Q: A phenylalanine sits in the middle of a binding site made of loops, among prolines, lysines and aspartates. The target is a cupin type-2 domain-containing protein from Sulfuracidifex, and the binder is a 65-residue minibinder.

Target: MEFFKATVDSVQREEVKIGDTKDTFIQWLVTKAQGSESYALRRFTMKPGGVITCHNHKYVETVYLLQGKLEVSVGNQKLQMEKDSYVFINKFVPHELKNIGNEEVVFLCVISYEDDMKIKALDKCPED

Starting binder: RRRKRRREFRKLFEEGIREAEEDGLDPEEYIYDMAKGYYNAYANTPYGDAAWEVFLKVLEEYRRR

How do the two meet?

A: All structures and binding outcomes here are computational estimates, and none has been measured. The binder's second helix lies against target Phe92, Val93 and Pro94. Its first helix faces target Lys118 and Lys120, and its third reaches the target's C-terminal tail.

Q: What does Y42F do, in the binder loop after helix 2?

A: It scores below the starting design, which remains the current lead. Tyr42 rests against target Gly75, Asn76, Pro94 and Pro126, and hydrogen-bonds to the backbones of Gly75 and Pro126. With phenylalanine, the binder cannot be placed reliably, which suggests that the hydroxyl helps anchor it.

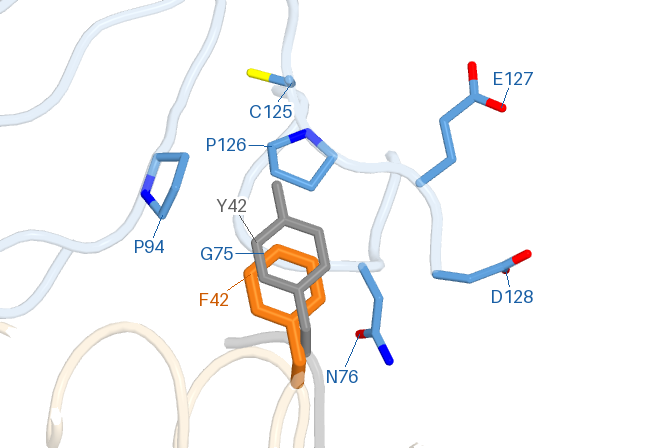
Y42F, with the old side chain gray, the new one orange, and target Gly75, Asn76, Pro94 and Cys125 to Asp128 blue. Here and below, any dashes link polar atoms that lie close in one sampled model; the text follows the consensus of the predictions, so the two can differ.

Q: And E15V, in helix 1?

A: Predicted binding is essentially unchanged, so the mutation is not kept. Glu15 forms a salt bridge with target Lys120, whereas valine makes no lasting contact. That charge pair apparently contributes little.

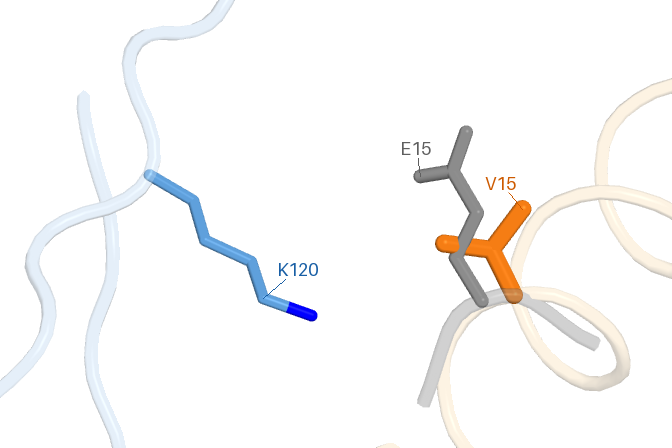
E15V beside target Lys120.

Q: How does Y47I fare, in helix 3?

A: It brings a large predicted gain and becomes the current lead. Tyr47 lies against target Pro126 and Asp128; isoleucine keeps both contacts and adds Glu127. The compact, branched side chain may fit along the tail better than a long aromatic one.

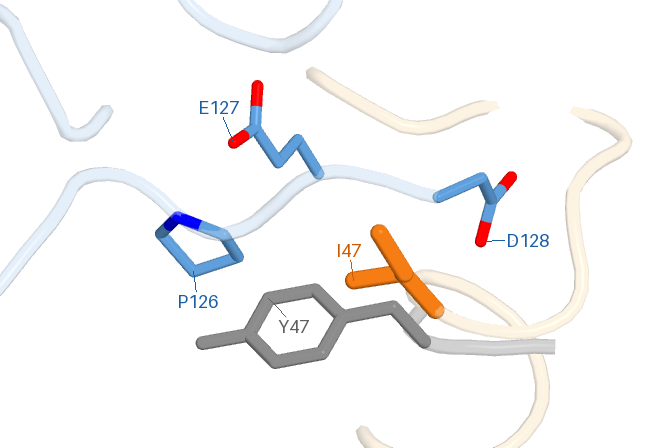
Y47I with target Pro126, Glu127 and Asp128.

Q: What about D33E, in helix 2?

A: This mutant comes out ahead in the prediction, and D33E is carried forward with Y47I. Asp33 pairs with target Lys91 in the starting design, but once Y47I is present it only rests on target Phe92, as glutamate does too. The extra methylene might cover the ring better, though the contacts do not explain the gain.

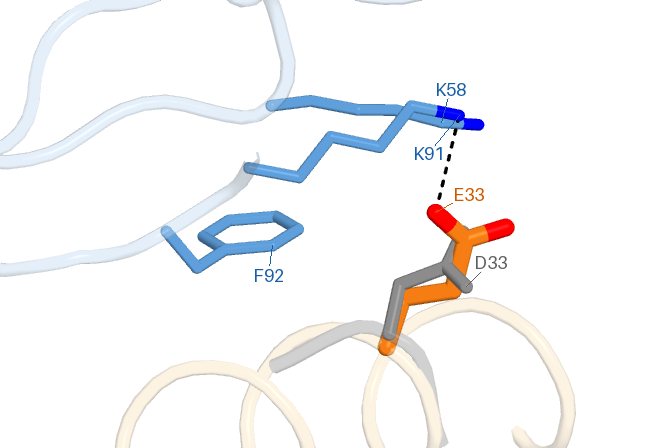
D33E near target Lys58, Lys91 and Phe92.

Q: Farther along that helix, what happens with A41I?

A: Predicted binding is sharply reduced, and alanine stays. Ala41 touches target Val93 while its backbone hydrogen-bonds to the backbone of target Asn76. The isoleucine mutant has no dependable bound arrangement, probably because the chains approach too closely to admit a branched side chain.

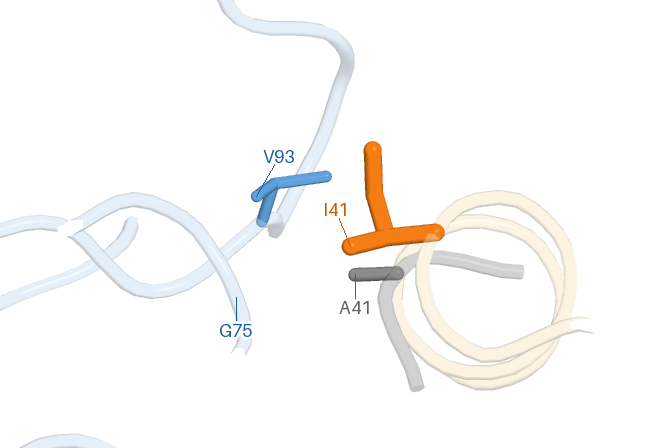
A41I with target Gly75 and Val93.

Q: What does L12E do in helix 1?

A: It is predicted to destabilize the complex and is dropped. Leu12 leans on target Lys120, but glutamate only grazes target Leu122, and binder Glu15 loses its salt bridge to Lys120. An acid near a lysine may look attractive, yet this position seems to use the lysine's hydrocarbon stem.

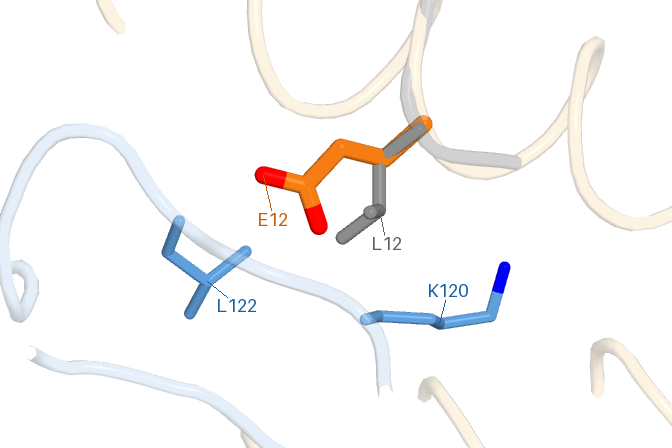
L12E with target Lys120 and Leu122.

Q: And A41R?

A: It scores far below the current lead, which stands. Alanine's contact with target Val93 and backbone bond to target Asn76 give way to an uncertain placement of the binder. Arginine is flexible, but likely still too bulky for this spot.

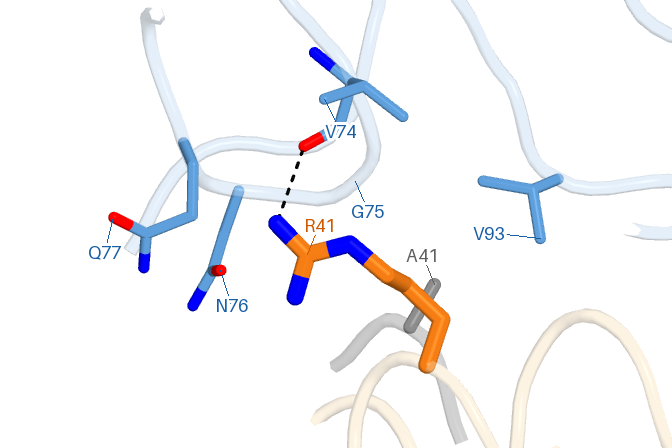
A41R with target Val74 to Gln77 and Val93.

Q: How about E19L, in helix 1?

A: The prediction is about level, so glutamate stays. In the current lead, Glu19 forms a salt bridge with target Lys120. Leucine settles against target Lys118 instead, and binder Leu12 loses its contact with Lys120. The new packing may roughly offset those losses.

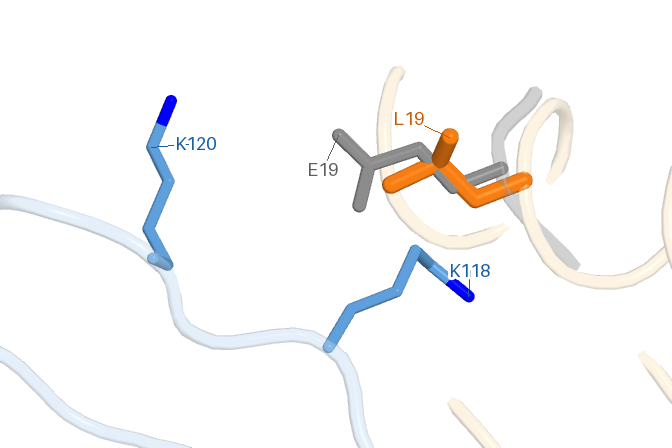
E19L with target Lys118 and Lys120.

Q: What comes of F13Y, in the same helix?

A: Predicted binding holds steady, and the mutation is left out. Neither ring makes a persistent contact with the target, so the added hydroxyl presumably has no partner there.

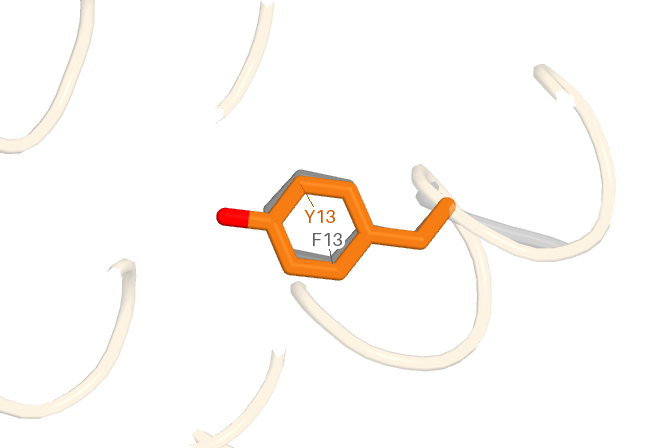
F13Y, with no target residue near enough to draw.

Q: What about A41G?

A: Predicted binding is improved, and this mutant becomes the current lead. Glycine gives up alanine's contact with target Val93 but keeps the backbone bond to target Asn76, while binder Tyr38 gains a contact with target Pro126. Glycine usually costs a helix some stability; here, removing the methyl group may repay that by letting the surfaces settle closer.

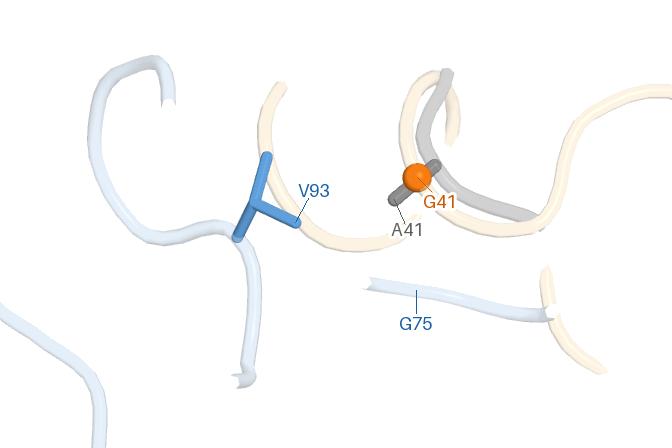
A41G with target Gly75 and Val93.

Q: And R1N, at the binder's N-terminus?

A: It scores about the same as the current lead and is not adopted. Arg1 only brushes target Asp128, and asparagine has no regular partner, so there seems little to lose.

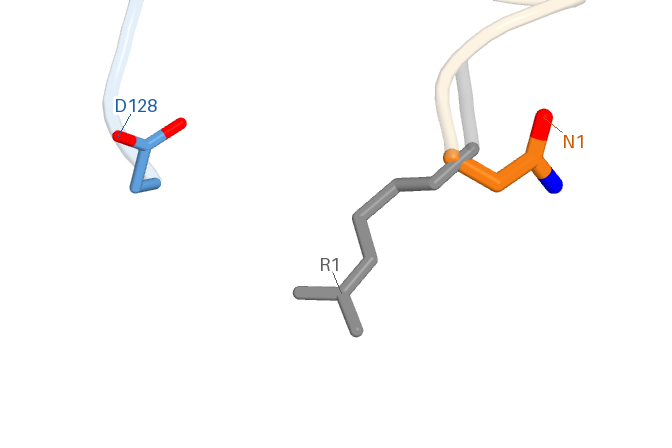
R1N near target Asp128.

Q: How does L12W compare?

A: It gives a large predicted loss, so leucine remains. Tryptophan keeps the contact with target Lys120 and reaches Leu122 and Pro126 as well, while binder Glu19 picks up target Lys118. However, binder Leu25 parts from target Asp116, and binder Tyr38 from Pro126. The big ring may win its own contacts by shifting the rest of the interface.

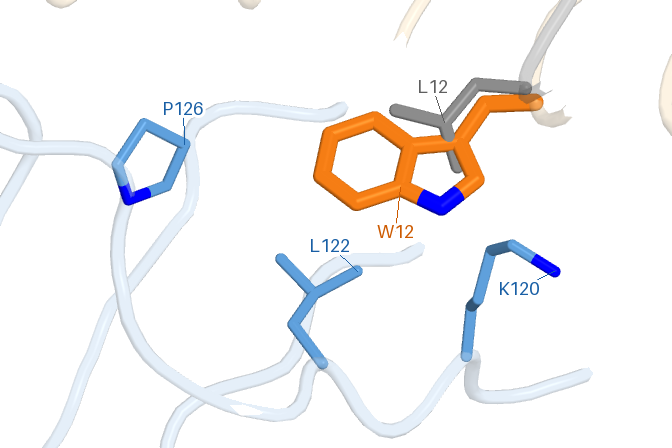
L12W with target Lys120, Leu122 and Pro126.

Q: What does E33G do?

A: The mutant comes out far behind in the prediction and is set aside. Glu33 lies against target Phe92, whereas glycine hardly reaches that ring or target Lys91. Binder Tyr38 also loses its hydrogen bond to target Asn56 and its contact with target Pro126. Lost packing and a floppier helix could both contribute.

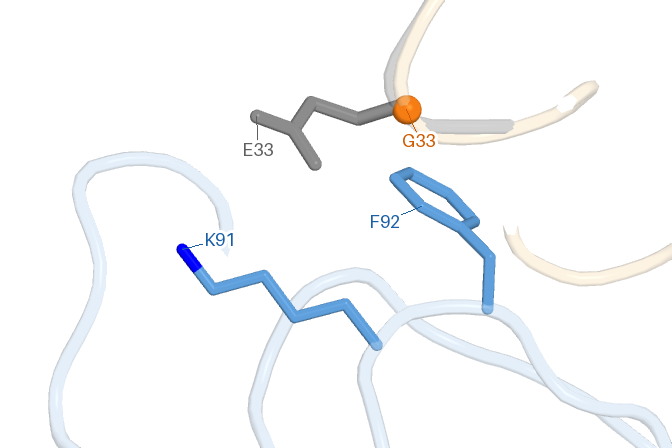
E33G with target Lys91 and Phe92.

Q: And L12K?

A: Predicted binding is greatly reduced, and the current lead is retained. Lysine trades leucine's packing against target Lys120 for glancing contacts with target Ala121 and Leu122. Binder Arg5, Glu19 and Tyr30 gain contacts with the target's Glu127 backbone, Lys118 and Lys120, respectively, but binder Leu25 and Tyr38 lose the same contacts as with tryptophan. Repulsion from Lys120 may add to the cost of removing a well-fitting nonpolar group.

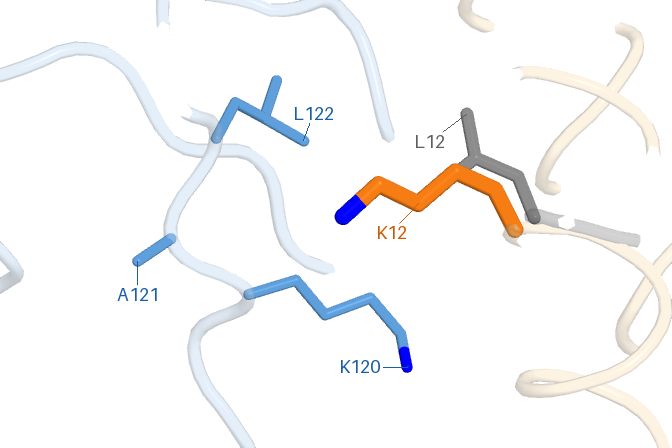
L12K with target Lys120, Ala121 and Leu122.

Q: What happens with G41D?

A: It is predicted to destabilize the complex severely, so glycine is kept. Gly41 bonds backbone to backbone with target Asn76, while the aspartate mutant finds no convincing position on the target. Crowding is again the likely cause, perhaps compounded by burying a charge.

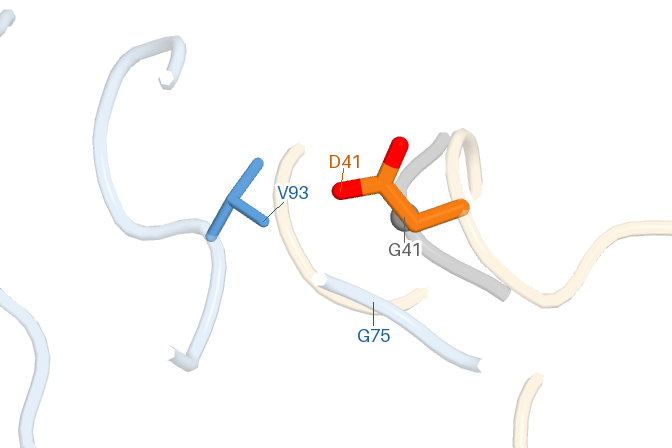
G41D with target Gly75 and Val93.

Q: One helical turn earlier, what about G37V?

A: That is a large predicted loss, and it is not carried forward. Gly37 skims target Lys91, Phe92, Val93 and Pro94. With valine, the bound geometry becomes uncertain, suggesting that those light contacts mark a gap too narrow for its side chain.

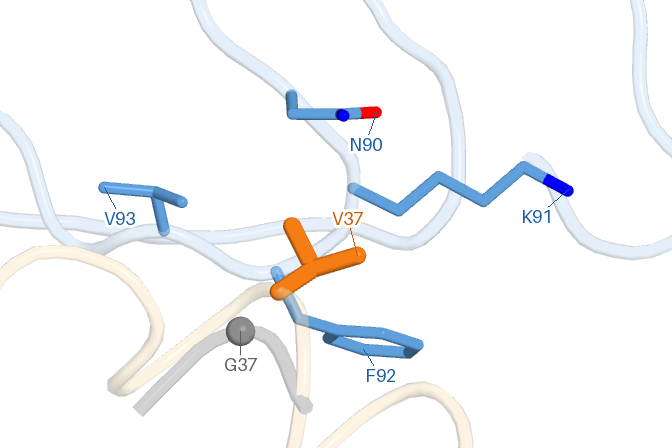
G37V laid onto the earlier design's pose, with target Asn90, Lys91, Phe92 and Val93.

Q: How does R1K fare?

A: Predicted binding is effectively unchanged, and arginine stays. Its faint contact with target Asp128 disappears with lysine, consistent with a terminus that matters little to the interface.

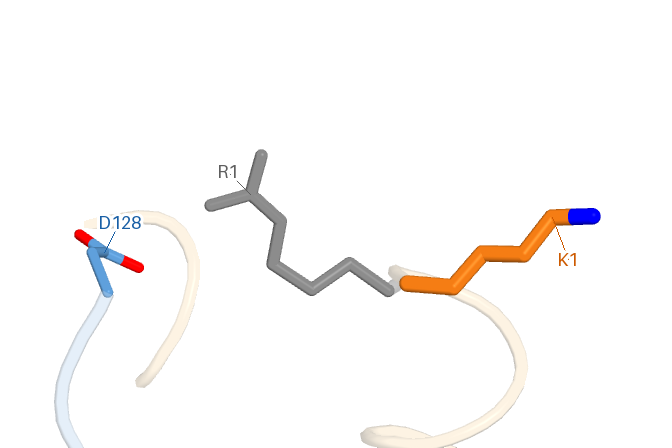
R1K near target Asp128.

Q: Which design is best overall?

A: The one combining Y47I, D33E and A41G. It scores far above the starting design, and its interface is predicted with confidence.

Its sequence is: RRRKRRREFRKLFEEGIREAEEDGLDPEEYIYEMAKGYYNGYANTPIGDAAWEVFLKVLEEYRRR

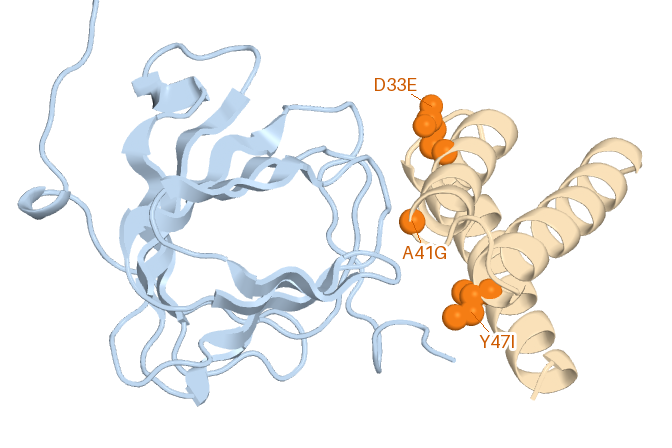
The final complex, with the target pale blue, the binder pale orange, and side chains that differ from the start as orange spheres.

Q: So what does this target want from a binder?

A: The predictions favor a helix lying very close to the target's loops, with glycine at binder positions 37 and 41. Alanine is tolerated at 41, but the larger residues tried at either position bring heavy predicted losses. Binder Tyr30, Glu33 and Met34 surround target Phe92, and at 33 glutamate is preferred to aspartate and strongly to glycine. Binder Tyr30, Tyr38 and Tyr42 combine ring packing with hydrogen bonds, although only Tyr42 has its hydroxyl tested.

On the flanks, the predictions favor moderately sized aliphatic side chains: binder Ile47 against the target's tail, and binder Leu12 against target Lys120. The substitutions tried at binder positions 1, 13, 15 and 19 make little difference. The changes to avoid are charge or a bulky ring at 12, glycine at 33, loss of the hydroxyl at 42, and added bulk at 37 or 41.